The target is the SH2 domain of human tyrosine-protein kinase Fyn.

Target sequence: WYFGKLGRKDAERQLLSFGNPRGTFLIRESETTKGAYSLSIRDWDDMKGDHVKHYKIRKLDNGGYYITTRAQFETLQQLVQHYSERAAGLCCRLVVPC

Starting antibody Fv, numbered sequentially along the heavy (H:) and light (L:) chains: VH: QVQLQQPGTDLVKPGASVKLSCKASGYSSTFRFTHWVKQRPGQGLEWIGNIFHLTGYINQNEKFKNKATLTVDKSSSTAYMHLSSLTSEDSAVYYCAIDVNDKNYWGQGTTLTVSS VL: DIVMTQSQKFMSTSVGDRVSVTCKASQNDLDFVAWYQQKPGQSPKALIYSISNRDSGVPDRFTGSGSGTDFTLTISDVQSEDLTEYFCEQHESDVHTFGGGTKLEIK

All structures and changes in binding described here come from computation, not experiment.

The first variant is H:H35S + H:D102L. H:His35 rests against the target's Thr69, while H:Asp102, in CDR-H3, hydrogen-bonds to His82 and, backbone to backbone, to Arg70 (unprefixed residues are Fyn's). The model finds the variant less likely to bind, so the starting design remains the incumbent. H:Ser35 no longer reaches Thr69, H:Leu102 trades its hydrogen bonds for contact with Ala88, and L:His91 leaves Thr68. Either substitution could be responsible.

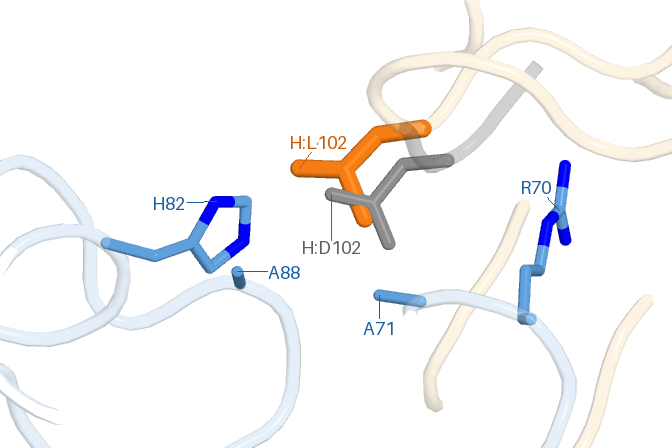
H:D102L near Arg70, His82 and Ala88, with the old side chain gray, the new one orange and the target blue. Each close-up shows one of several predicted models, with close polar atoms joined by dashes; a bond that most other predictions lack is treated as absent in the text.

In H:L54G + H:N104D, the original residues contribute little: H:Leu54 has no stable target contact, and H:Asn104 only grazes Arg70. Predicted binding is essentially unchanged, and the incumbent stays. H:Gly54 brushes Asn62 and H:Asp104 still only grazes Arg70, suggesting that both are too peripheral to matter here.

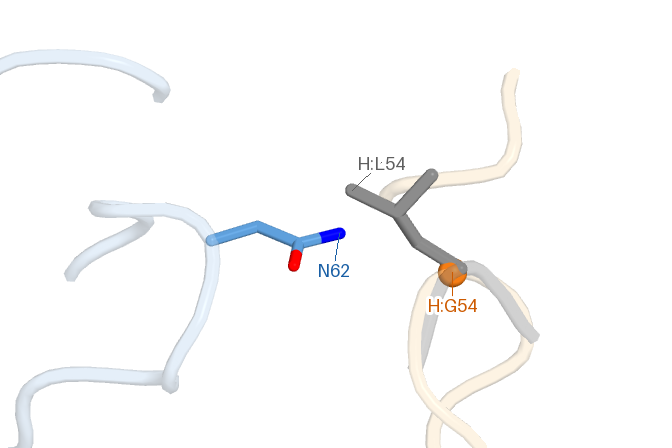
H:L54G beside Asn62.

H:F31S + H:D102G + H:N104E revisits those two CDR-H3 positions and replaces the CDR-H1 ring lying across Gly64, Gln72, Phe73 and Glu74. Binding becomes less likely, by the model. H:Ser31 keeps only Glu74, and H:Gly102 disengages. Together these losses apparently outweigh a salt bridge from H:Glu104 to Arg70 and new hydrogen bonds to Thr69 from H:Asn50 and L:His96.

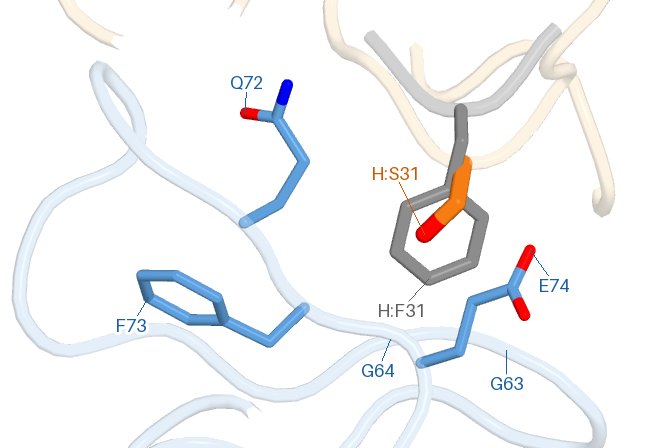
H:F31S against Gly64, Gln72, Phe73 and Glu74.

L:Y49F + L:S50T + L:D94Q moves to the light chain, where framework residue L:Tyr49 lies against Arg70 and Ala88, L:Ser50 touches Gly89, and L:Asp94 forms a salt bridge with Arg58. This combination is predicted to be less likely to bind. L:Phe49 and L:Thr50 keep the same partners, but neutral L:Gln94 merely leans on Arg58. The lost charge pair is the likeliest cause, though it is not tested alone.

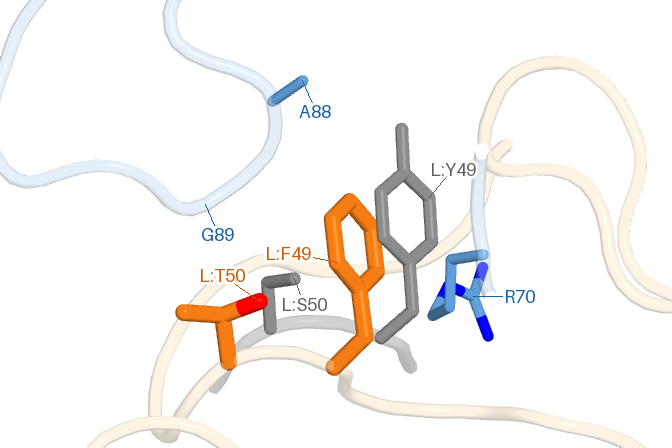
L:Y49F and L:S50T beside Arg70, Ala88 and Gly89.

H:T55N + H:D102S replaces a threonine touching Asn62 and the aspartate bonded to Arg70 and His82. The modelled chance of binding falls. H:Asn55 finds the backbone of Asp61, but H:Ser102 only skims its former partners, and L:His91 again leaves Thr68. A small side chain at 102 may be unable to hold CDR-H3 in place.

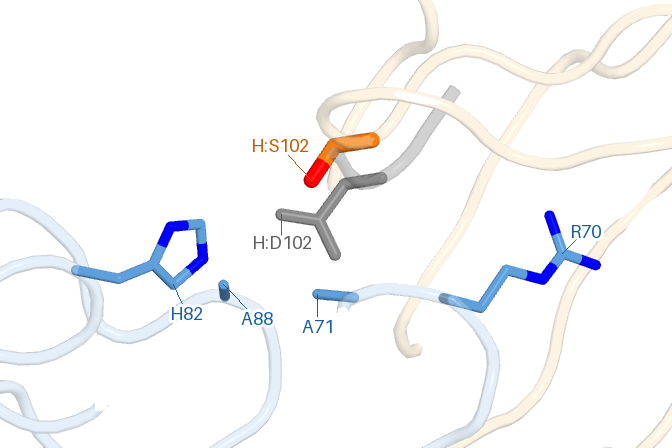
H:D102S near Arg70, His82 and Ala88.

H:Y57T + H:D102Y removes a CDR-H2 ring from Leu60 and again replaces the hydrogen-bonding aspartate. By the model it is more likely to bind, and it becomes the incumbent. H:Tyr102 keeps the backbone bond to Arg70, nestles among Arg70, Ala71, His82 and Ala88, and hydrogen-bonds to Tyr83. Tyrosine seems to suit this site between loops and helix by combining a broad ring with a polar tip. Since H:Thr57 scarcely reaches Asp61, the gain probably comes from 102.

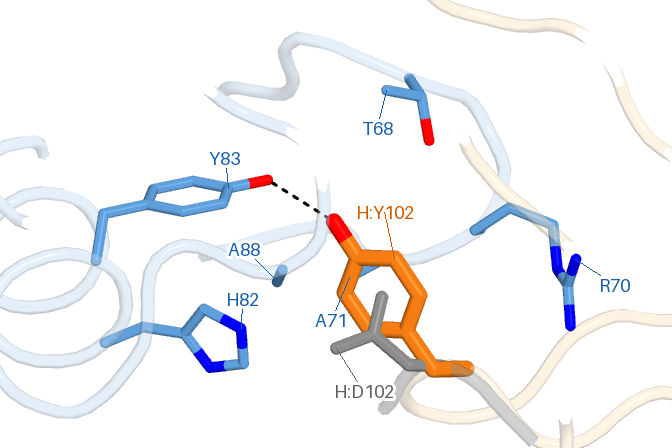
H:D102Y among Arg70, Ala71, His82, Tyr83 and Ala88.

H:L54I + H:Y102E changes that newly seated tyrosine along with a leucine that now brushes Asn62. The variant is less likely to bind in the model. H:Ile54 makes no lasting contact. H:Glu102 hydrogen-bonds to His82 and the Arg70 backbone and touches Ala88, but loses Tyr83 and much of the packing, so hydrogen bonding seems a poor replacement for the ring.

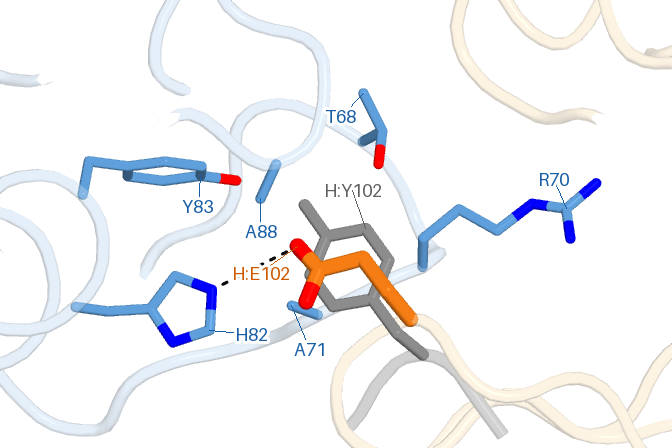
H:Y102E near Arg70, His82, Tyr83 and Ala88.

H:F31Y + L:S50N alters the phenylalanine spanning Gly64 and Gln72 to Glu74, and the serine on Gly89. The prediction is that binding is less likely. H:Tyr31 loses Gln72 and Phe73, and H:Tyr102 slips off His82, although L:Asn50 gains a bond to the Ala88 backbone. The added hydroxyl may displace the ring, or the larger residue at L:50 may disturb the fit.

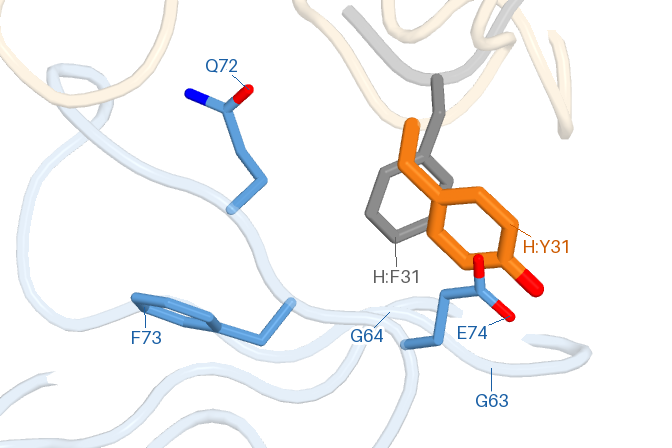
H:F31Y against Gly64, Gln72, Phe73 and Glu74.

H:K103D + L:H96Q replaces a lysine at the fringe of Arg70 and a histidine resting on Thr69. The model sees little difference, and neither substitution is kept. L:Gln96 hydrogen-bonds to Thr69, perhaps an even exchange. H:Asp103 remains marginal to Arg70, which may explain why reversing its charge brings no evident benefit.

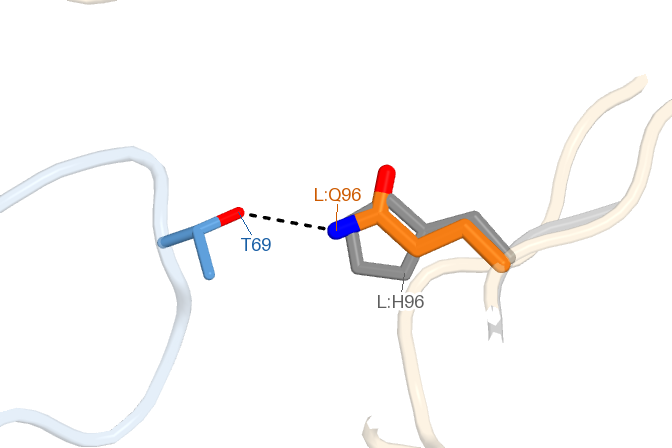
L:H96Q beside Thr69.

L:S50D + L:H96L returns to the residues touching Gly89 and Thr69. This pair comes out less likely to bind, by the model. L:Asp50 meets Ala88 and bonds to the Gly89 backbone, and L:Asn53 bonds to the Ala88 backbone, but L:Tyr49 loses Ala88 and L:Leu96 abandons Thr69. Position 96 may need a polar group, or an acid may sit uneasily against the uncharged Ala88–Gly89 loop.

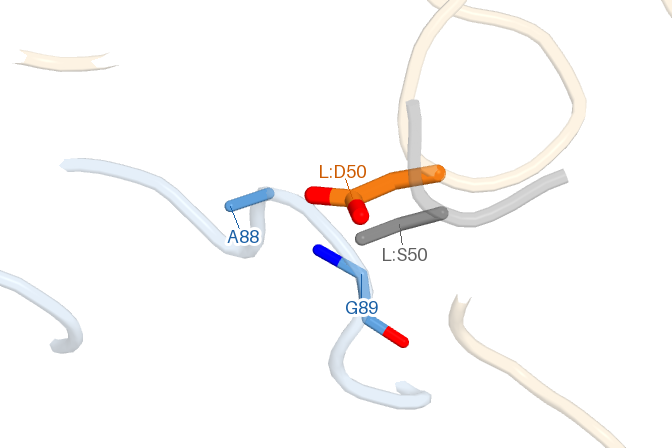
L:S50D beside Ala88 and Gly89.

H:D99T + H:N104D replaces the aspartate salt-bridged to Arg70 and the asparagine that grazes it. The computed likelihood of binding drops. H:Thr99 still touches Arg70 and H:Asp104 takes over the salt bridge, while L:Tyr49 loses Ala88. Moving the charge may shift the arginine's surroundings, but the contacts give no firm explanation.

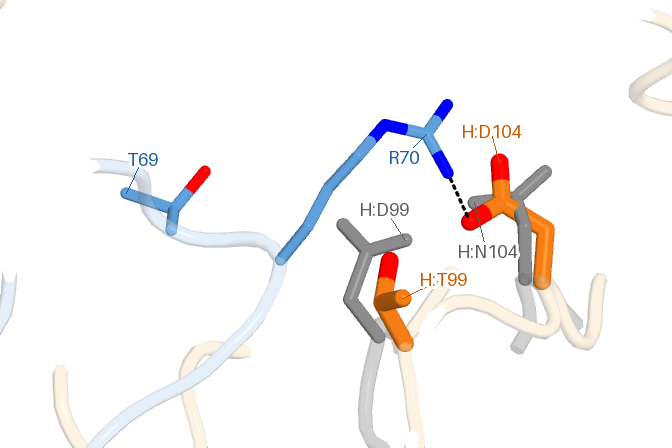
H:D99T and H:N104D near Thr69 and Arg70.

H:D99Y + H:N101Y changes the same aspartate and an asparagine that lightly contacts Arg70, Ala71 and His82. It is about as likely to bind as the incumbent, by the model, and is set aside. H:Tyr99 lies against Arg70, and H:Tyr101 bonds to its backbone and touches Phe73. L:Glu89 and L:His91 also engage Arg70. These gains may offset the lost salt bridge and the departure of H:His35 from Thr69 and H:Tyr102 from His82.

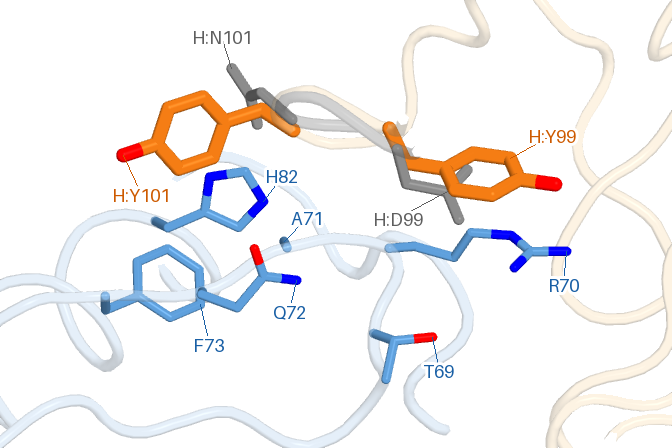
H:D99Y and H:N101Y around Thr69, Arg70, Phe73 and His82.

In L:Y49W + L:H91D + L:E92D, the outgoing tyrosine contacts Arg70 and Ala88, the histidine now rests on Arg70, and the glutamate's backbone bonds to Arg58. The model rates it more likely to bind, making it the new incumbent. L:Trp49 keeps both partners, and L:Asp92 all but releases Arg58. L:Asp91 forms a salt bridge with Arg58 and hydrogen-bonds to Thr68 and Thr69. An acid plausibly suits this basic, hydroxyl-rich patch, though the larger ring at 49 may also contribute.

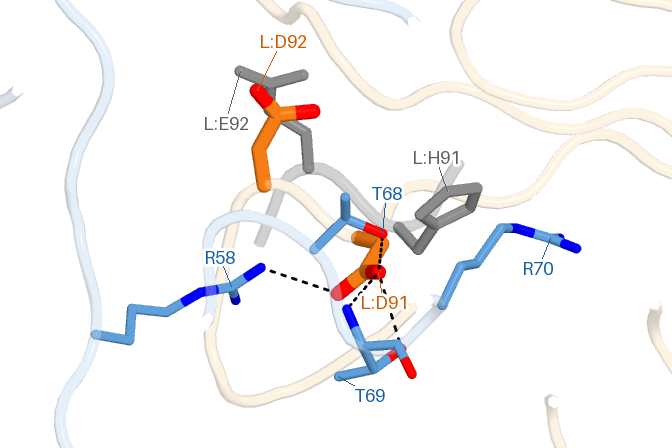
L:H91D and L:E92D among Arg58, Thr68, Thr69 and Arg70.

H:F31N + H:D99T removes both the ring over Gln72 and Phe73 and the heavy chain's salt bridge to Arg70. Its predicted chance of binding hardly moves, and the incumbent stands. H:Asn31 bonds to the Gln72 backbone, H:Thr57 bonds to that of Asp61, and H:Thr99 still touches Arg70, but H:Tyr102 loses its backbone pairing with Arg70 and its bond to Tyr83. The contacts do not readily explain this tolerance, though neither replaced residue appears indispensable in this background.

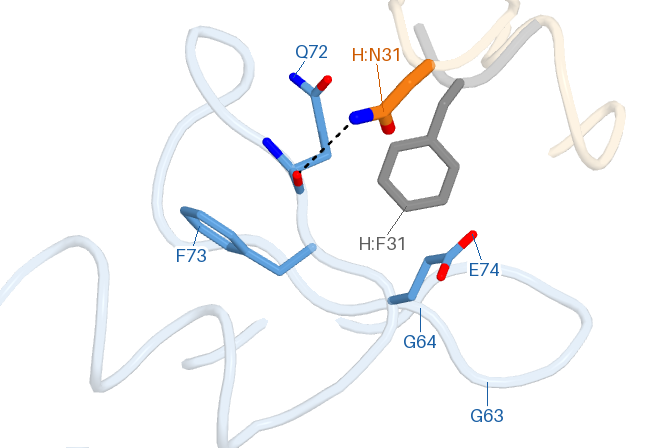
H:F31N against Gly64, Gln72, Phe73 and Glu74.

H:N59T + L:D92W replaces residues in faint contact with Tyr66 and Arg58, respectively. Binding is more likely, by the model, and both substitutions are kept. H:Thr59 has no persistent partner, whereas L:Trp92 lies against Tyr55 and restores the backbone bond to Arg58. L:Asp31 gains a hydrogen bond to Tyr55, and L:Asp91 leaves Thr69 and pairs with Arg70. Aromatic packing on the Tyr55 strand is the probable benefit.

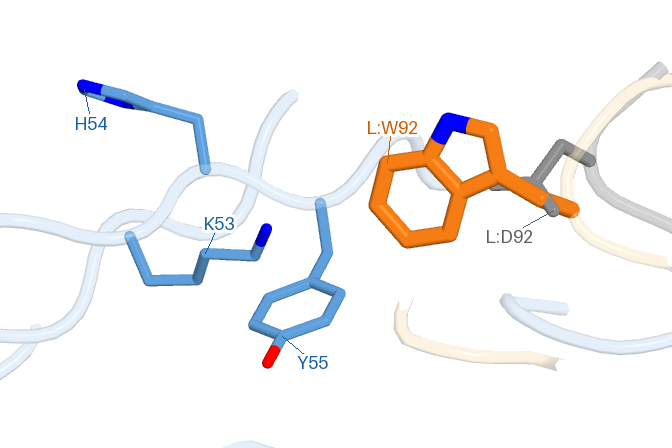
L:D92W beside Lys53, His54 and Tyr55.

This incumbent is the best design of the run, carrying H:Y57T + H:N59T + H:D102Y + L:Y49W + L:H91D + L:E92W relative to the start. The model finds it far more likely to bind than the starting design and is confident of its interface.

Final sequence: VH: QVQLQQPGTDLVKPGASVKLSCKASGYSSTFRFTHWVKQRPGQGLEWIGNIFHLTGTITQNEKFKNKATLTVDKSSSTAYMHLSSLTSEDSAVYYCAIDVNYKNYWGQGTTLTVSS VL: DIVMTQSQKFMSTSVGDRVSVTCKASQNDLDFVAWYQQKPGQSPKALIWSISNRDSGVPDRFTGSGSGTDFTLTISDVQSEDLTEYFCEQDWSDVHTFGGGTKLEIK

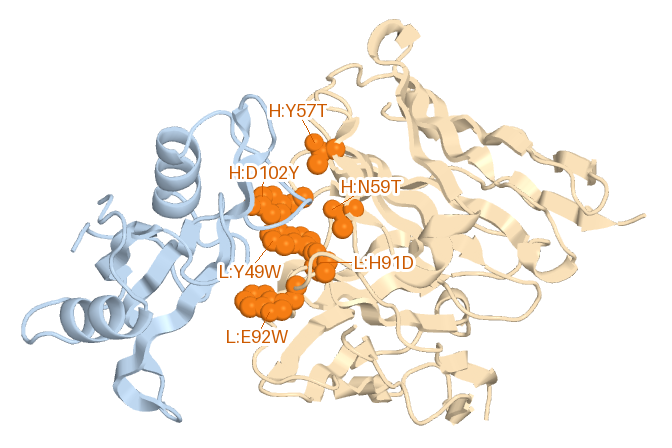
The final complex, with the target pale blue, the binder pale orange and the side chains that differ from the start as orange spheres.

The predictions favor a binder that surrounds Arg70 with acids and aromatic rings. H:Asp99, L:Glu89 and L:Asp91 supply the charge, L:Tyr36 adds a hydrogen bond, and L:Trp49 and H:Tyr102 pack against it. The best-supported preference is tyrosine at H:102, reaching Ala71, His82, Tyr83 and Ala88. Aromatics also cover Tyr55, through L:Phe32 and L:Trp92, and the surface around Leu60, Tyr66 and Gln72, through H:Phe31, H:Phe33 and H:Phe52. L:Asp29, L:Asp31 and L:Asp94 match the basic strand residues Lys48, Lys53 and Arg58.

The model's results argue against small, aliphatic or acidic residues at H:102, neutralizing L:Asp94, enlarging L:Ser50, and removing the polar side chains at H:35 and L:96 near Thr69, although each was tested only alongside other substitutions. H:31 and H:99 can tolerate change in some settings, while acids at the fringe of Arg70, at H:103 or H:104, bring no predicted gain.